# Point mutations in a minibinder against a PadR-domain protein

The target is the transcription regulator PadR N-terminal domain-containing protein from Erysipelotrichaceae.

Target sequence: MPKKDHSKKNAFFKLELLVLSALRRQDYYGYEISGIIREHTHGMFDIKDGVLYPLLYRLEQSGYISSFTRTVRNRKRVYYHLESKGISYLDQLIVEYQSRISIIDEFIQWSKQGIEADQPK

Starting binder sequence: GKVSQEQIEIFAELAGISVEEAKALLDKQSPEMLAYAMAFIGRARDMLVEPSKERIQKFKEELLKGMKESPVYSEELAELISKALDRLLAQ

Here is the predicted structure of the unmutated complex.
């Protein structure tokens, strides 16, 4: 299994891929985002608050997401919303990720061709 | 990056300083340091809804570590954020 701290050391994909993907499903308030990612990745990705919140700010400054406050049952919550510019960016991140997967798969297949051909049945 | 008047007011309240002092401090920060200041504001707003001393403590450690690793580190900003988070932990 890969290390759970993919958020900081994984050059394979950018962390905002996960955050923006979560927000594509619906608006979430801040406490929910890391939990939604952890739950739907079966514990593989657990983004720490100290990493998540600076990222949310940078995404908002870039116009990829927006934030707003709602009161629900006398509790104020800051919700985040994926904007159209953010959808375009997310699509780009997804294409980049899928391209890397394809390239790596091609390399793995190349490495296995000689072994499979030479192995007795 | 730009800091809204609302963000300045929230920072001032959380840090226990005047709005004028908060504006002066935030206006001189690099974009990277502003990201940390706004992360602090964002998390503090959520802490008022879903308080957890353990999550606040971890957030403090993670945020301050990230700030200290930056070549544009602002000790003045980090000290105010640290004191504000300590006040939240004391509640």
């Amino acid at each position: 299994m890969p290390k759970k701290d993919h958020s900081k050391k994984n050059a394979f994909f950018k962390l905002e891929l996960l955050v923006l993907s979560a927000l594509r499903r619906q608006d979430y308030y801040g406490y929910e985002i890391s939990g939604i990612i952890r739950e739907h990745t079966h514990g593989m990705f657990d983004i720490k608050d100290g990493v998540l919140y600076p990222l949310l700010y940078r995404l908002e400054q870039s116009g990829y997401i927006s934030s707003f406050t709602r009161t629900v049952r006398n509790r104020k919550r800051v919700y985040y919303h994926l904007e159209s510019k953010g959808i375009s960016y997310l699509d780009q991140l997804i294409v980049e990720y899928q391209s890397r997967i394809s390239i790596i798969d091609e390399f793995i297949q190349w490495s296995k061709q000689g072994i499979e051909a030479d192995q007795p049945k | 990056g730009k800091v809204s008047q609302e963000q300045i007011e929230i920072f001032a309240e959380l840090a226990g300083i005047s709005v004028e002092e908060a504006k002066a401090l935030l206006d001189k920060q690099s974009p990277e340091m502003l990201a940390y200041a706004m992360a602090f504001i964002g998390r503090a707003r959520d802490m008022l809804v879903e308080p957890s001393k353990e999550r606040i403590q971890k957030f403090k450690e993670e945020l301050l570590k990230g700030m200290k690793e930056s070549p544009v580190y602002s000790e003045e900003l980090a000290e105010l954020i640290s004191k504000a988070l300590d006040r939240l932990l004391a509640q």

Every structure and binding outcome described here is computed, not measured.

(1) E50I replaces a glutamate in a binder loop with isoleucine. The starting design cannot be placed reliably on the target, so Glu50 has no assignable contacts. In the E50I variant, the predicted interaction with the target is weakened. Its placement is also uncertain, so contacts cannot explain the difference. The starting design remains the parent sequence.

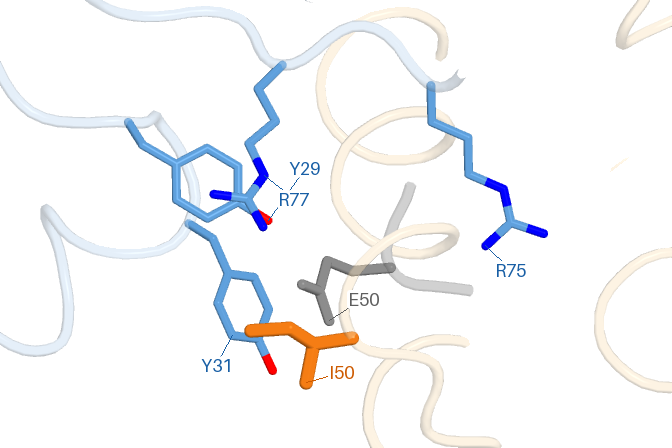
E50I, with the old side chain in gray, the new one in orange, and target residues Tyr29, Tyr31, Arg75 and Arg77 in blue. In every panel, a dashed line is a polar contact in that particular model; only those that persist from model to model count as bonds in the text.

(2) G42A adds a methyl group in binder helix 3, where Gly42 likewise has no assignable contacts. The model suggests that G42A leaves affinity for the target higher than before. The binder now adopts a defined position, with Ala42 against target Tyr53. The methyl probably supplies a small hydrophobic contact, and alanine may also steady the helix. G42A is carried forward.

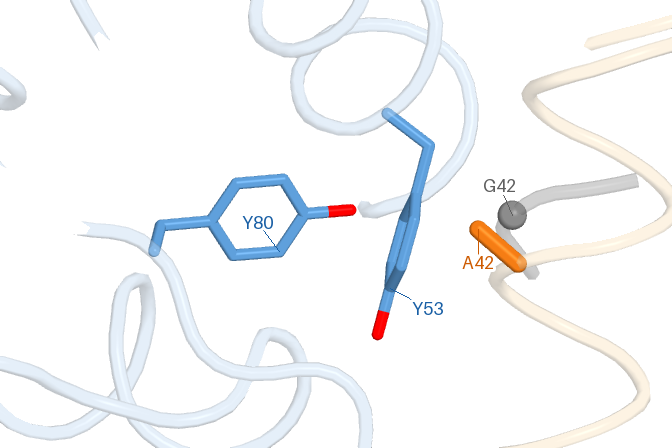
G42A with target residues Tyr53 and Tyr80.

(3) L63H alters binder helix 4, where Leu63 grazes target Gly50 and Pro54. Carrying L63H, the binder is predicted to be greatly impaired in binding relative to the parent sequence. It no longer docks in a reliable position. A polar ring may be a poor substitute for leucine, either against this nonpolar patch or within the binder's own fold. Leu63 stays.

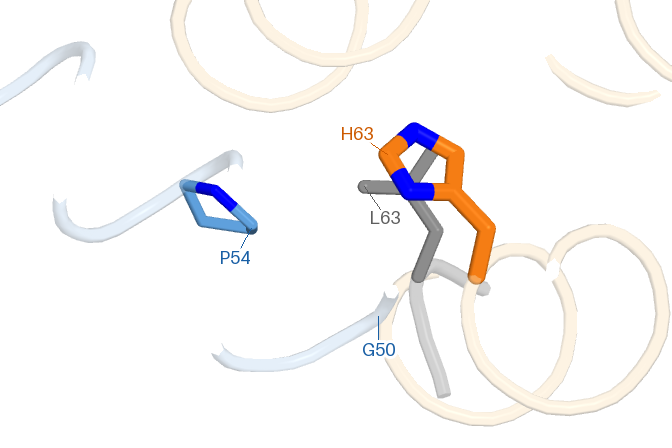
L63H with target residues Gly50 and Pro54.

(4) L63F puts phenylalanine in place of the same leucine, beside target Gly50 and Pro54. Relative to the parent sequence, L63F is predicted to strongly disfavor complex formation. Again, no dependable binding arrangement emerges. Since both a polar and a nonpolar ring fare badly, the position probably depends on leucine's size and shape, and the mutation is dropped.

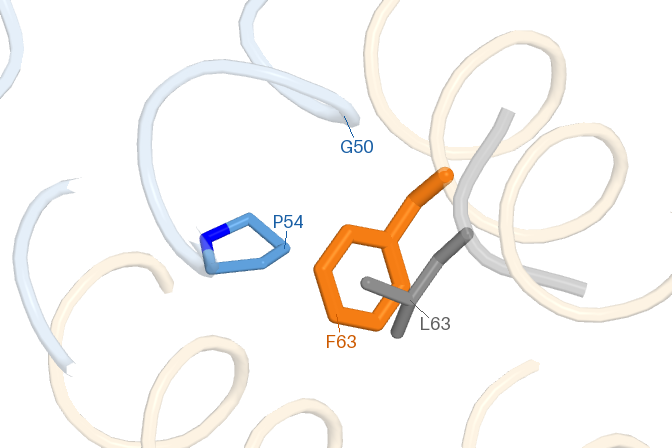
L63F with target residues Gly50 and Pro54.

(5) D46Y replaces Asp46 of binder helix 3, which hydrogen-bonds to the backbone of target Tyr31 and both hydrogen-bonds to and rests against target Tyr53. Introducing D46Y sharply decreases the binder's predicted affinity. The variant has no well-defined position on the target. Tyrosine is likely too large to reproduce the bonds made by the short carboxylate. Asp46 is retained.

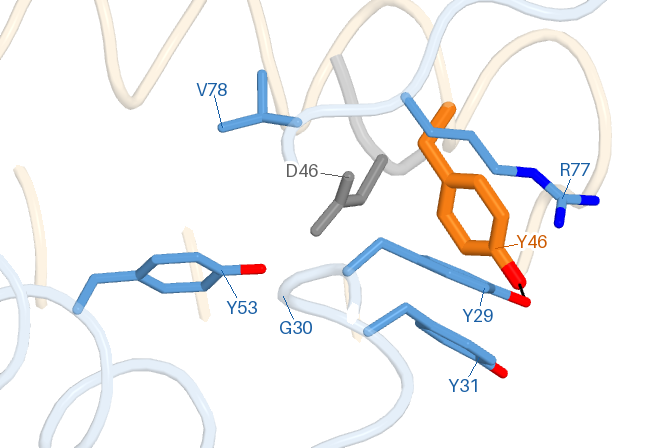
D46Y with target residues including Tyr29, Tyr31 and Tyr53.

(6) A39G removes the methyl of Ala39, in binder helix 3, which sits against target Tyr53 and Pro54. With this mutation, the parent sequence is expected to be outperformed by a wide margin. Gly39 only brushes those two residues, but binder Ala35 gains packing against target Arg58, and binder Leu63 settles onto target Pro54. Removing the methyl may let both binder helices seat more closely, outweighing glycine's usual cost to helix stability. A39G joins G42A in the parent sequence.

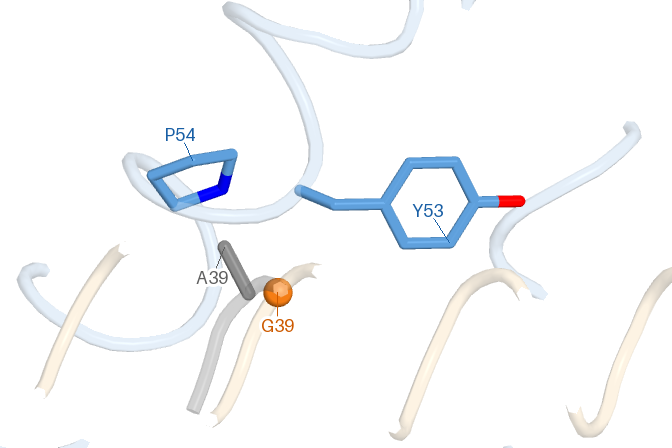
A39G with target residues Tyr53 and Pro54.

(7) E50M changes the binder's loop glutamate, which now hydrogen-bonds to target Tyr29 and lies against both Tyr29 and Tyr31. In the E50M variant, the modelled interaction is weakened. Met50 keeps only the Tyr31 contact, and binder Asp46 also loses its packing against Tyr29. Disengagement from that tyrosine is a plausible cause, and the mutation is not kept.

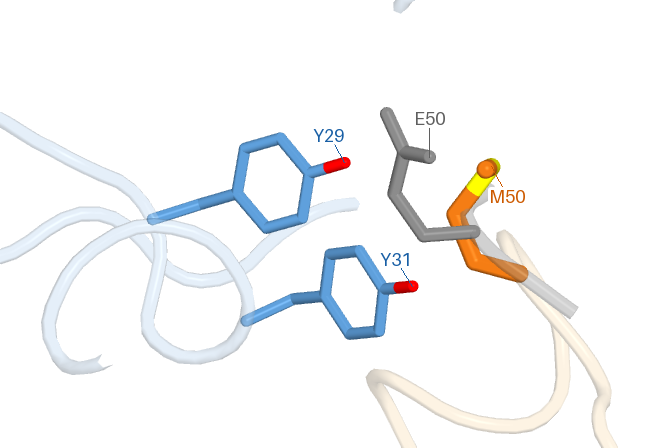
E50M with target residues Tyr29 and Tyr31.

(8) E62K reverses a charge in binder helix 4, where Glu62 contacts target Lys48 and hydrogen-bonds to the backbone of target Asp49 and Gly50. The model suggests that E62K leaves affinity lower than before. Lys62 lies against target Gly50 and Val51 without making those bonds. Binder Asp46 also loses its bond to the target Tyr31 backbone, and binder Phe59 its packing with target Tyr53. Lysine cannot accept hydrogen bonds from backbone amides, which probably loosens the wider interface. Glu62 stays.

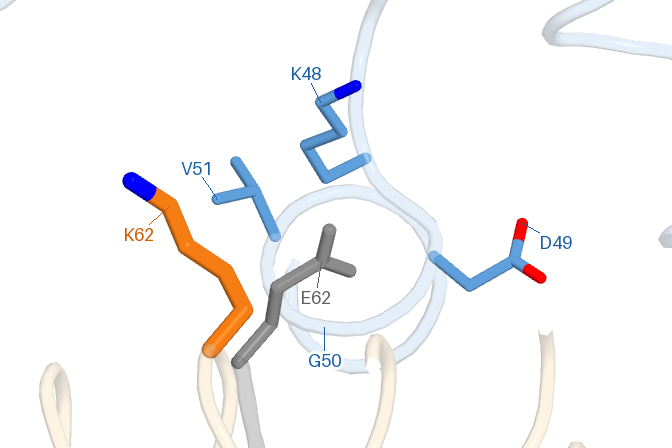
E62K with target residues Lys48, Asp49, Gly50 and Val51.

(9) E62W substitutes tryptophan for the same glutamate, with its contacts to target Lys48, Asp49 and Gly50. Carrying E62W, the binder is predicted to bind less well than the parent sequence. Trp62 still leans on Lys48, but both backbone hydrogen bonds disappear. The two substitutions together suggest that packing here cannot replace a hydrogen-bond acceptor. The parent sequence is unchanged.

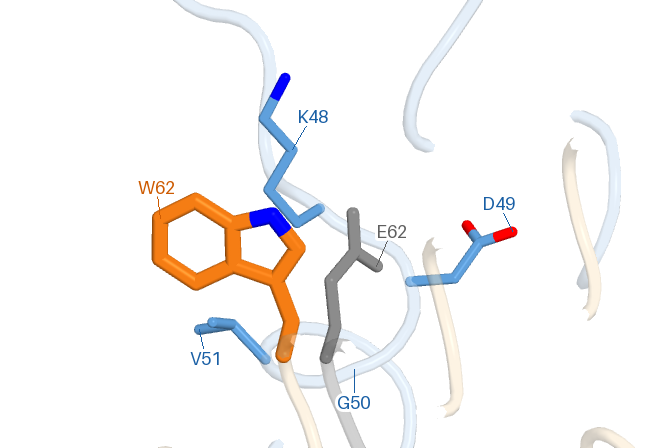
E62W with target residues Lys48, Asp49, Gly50 and Val51.

(10) L48K introduces a charge in binder helix 3, where Leu48 makes only glancing contact with target Arg75. Relative to the parent sequence, L48K seems to leave predicted complex formation essentially unaffected. The new lysine has no persistent partner on the target, suggesting that this position contributes little to the interface. The mutation is not carried forward.

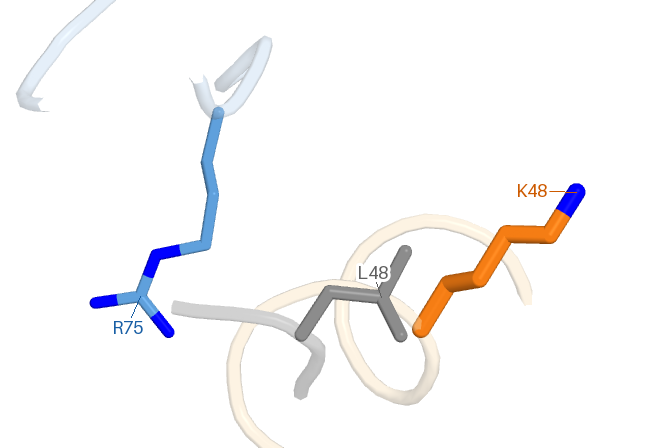
L48K with target residue Arg75.

(11) R43F replaces Arg43 of binder helix 3, which lies against target Tyr31, Asp49 and Tyr53 and forms a salt bridge with Asp49. Introducing R43F greatly increases predicted affinity. Phe43 packs against Asp49 and Tyr53, and binder Met47 gains contact with Tyr31. The salt bridge from position 43 is lost, as are the packing of binder Glu50 against target Tyr29 and one hydrogen bond from binder Arg55 to Tyr31. An aromatic ring may suit this tyrosine-rich surface better than a flexible, charged side chain, particularly as Arg55 offers Asp49 a salt bridge in this variant. R43F joins A39G and G42A in the parent sequence.

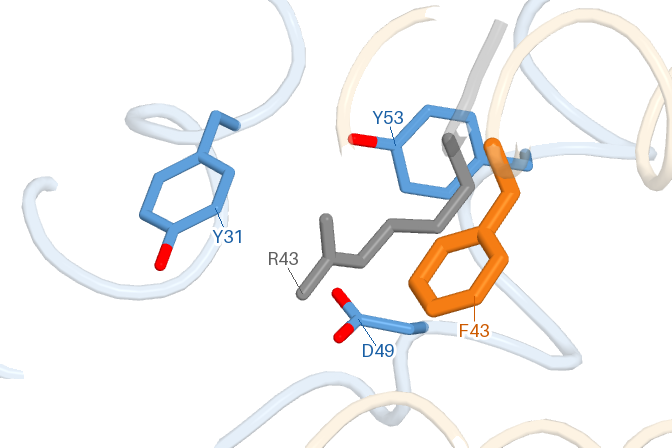
R43F with target residues Tyr31, Asp49 and Tyr53.

(12) D46Y is applied to the new parent sequence, in which binder Asp46 touches target Tyr29, Tyr31 and Tyr53 and hydrogen-bonds to Tyr53 and the Tyr31 backbone. The parent sequence is expected to remain by far the better binder. Tyr46 retains only packing against Tyr31, while binder Met47 and Glu50 lose their contacts with that residue and binder Arg55 loses its bond to the Tyr31 backbone. The bulky ring appears both to forfeit aspartate's bonds and to displace its neighbors. Asp46 is again retained.

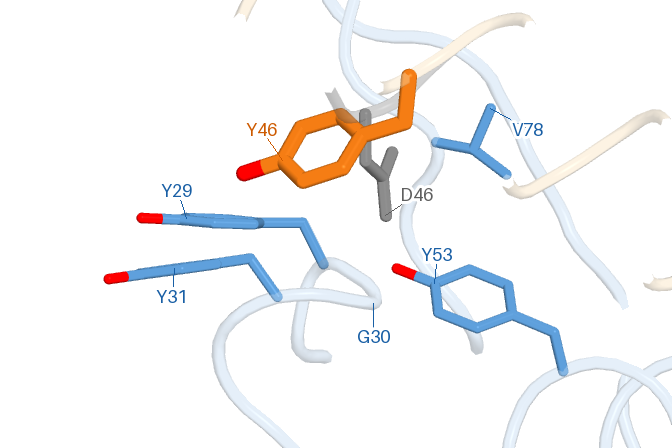
D46Y with target residues Tyr29, Gly30, Tyr31, Tyr53 and Val78.

(13) L34F enlarges Leu34 of binder helix 3, which just reaches target Tyr57. In the L34F variant, the predicted interaction is preserved at about the same strength. Phe34 packs against Tyr57, and binder Arg45 gains contact with target Val78. The structure does not explain why these additions bring no clear benefit. Leu34 stays.

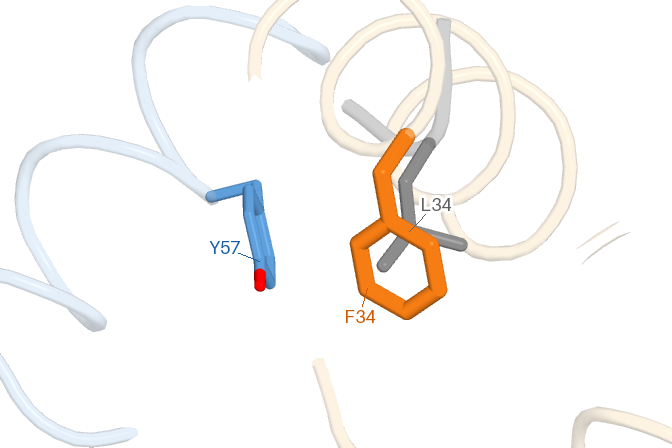
L34F with target residue Tyr57.

(14) G1L adds a side chain at the binder's N-terminus, where Gly1 skims target Tyr57 and Gln61. The model suggests that G1L leaves affinity about where it was. Leu1 makes no lasting contact with the target, probably because the chain end is mobile. The mutation is not adopted.

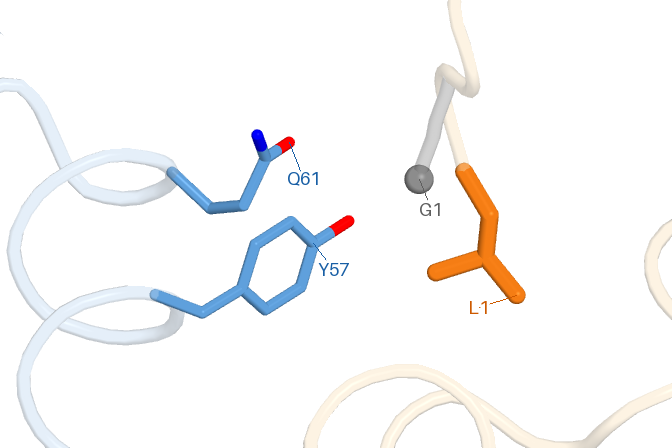
G1L with target residues Tyr57 and Gln61.

(15) V49M lengthens Val49 of binder helix 3, which rests on Arg75 in a target strand. Carrying V49M, the binder is essentially unchanged in predicted binding relative to the parent sequence. Met49 contacts target Lys76 instead, apparently trading one peripheral contact for another of similar value. Val49 is retained.

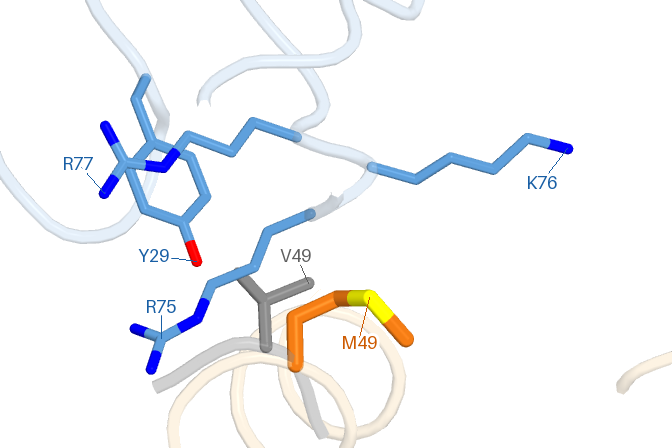
V49M with target residues Tyr29, Arg75, Lys76 and Arg77.

(16) E50I is applied to the current parent sequence, in which the binder's loop residue Glu50 touches target Tyr31 and forms a salt bridge with target Arg77. With this mutation, the parent sequence is expected to be roughly matched as a binder. Ile50 keeps the Tyr31 contact, and the lost salt bridge seems to matter little. The contrast with E50M may arise because Glu50 no longer engages target Tyr29, although that cannot be checked for E50I in the starting design. Glu50 stays.

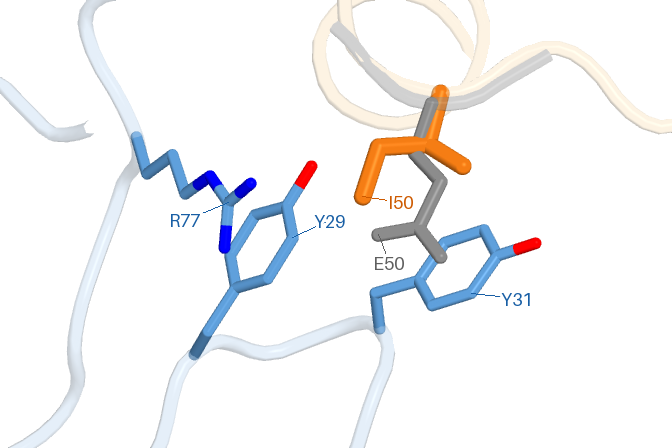
E50I with target residues Tyr29, Tyr31 and Arg77.

The best design overall carries A39G, G42A and R43F. It is predicted to bind far better than the starting design, and its interface is modelled with confidence.

Final binder sequence: GKVSQEQIEIFAELAGISVEEAKALLDKQSPEMLAYAMGFIAFARDMLVEPSKERIQKFKEELLKGMKESPVYSEELAELISKALDRLLAQ

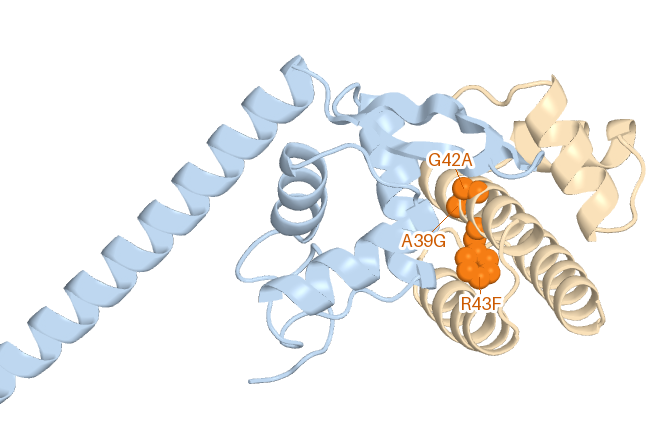
The final complex, with the target in pale blue, the binder in pale orange, and side chains that differ from the start as orange spheres.

The predictions favor a binder whose helices 3 and 4 cover target Tyr31, Asp49, Gly50, Tyr53 and Pro54, with binder Ala35 and Met38 extending the contact to target Tyr57. Around Tyr53, side-chain size appears decisive: glycine is preferred to alanine at binder position 39, alanine to glycine at 42, and phenylalanine to arginine at 43. Two binder carboxylates appear to anchor the interface to the target backbone, Asp46 at Tyr31 and Glu62 at Asp49 and Gly50. Leucine is favored at binder position 63, facing Gly50 and Pro54. Binder Met47, Arg55 and Phe59 add central contacts, but no variant tests them directly.

The predictions disfavor tyrosine at binder position 46 and histidine or phenylalanine at 63 most strongly, followed by lysine or tryptophan at 62. Glutamate is the safer choice at 50, where hydrophobic replacements are neutral or harmful depending on the variant and its background. The substitutions tried at binder positions 1, 34, 48 and 49 are tolerated but offer no predicted gain.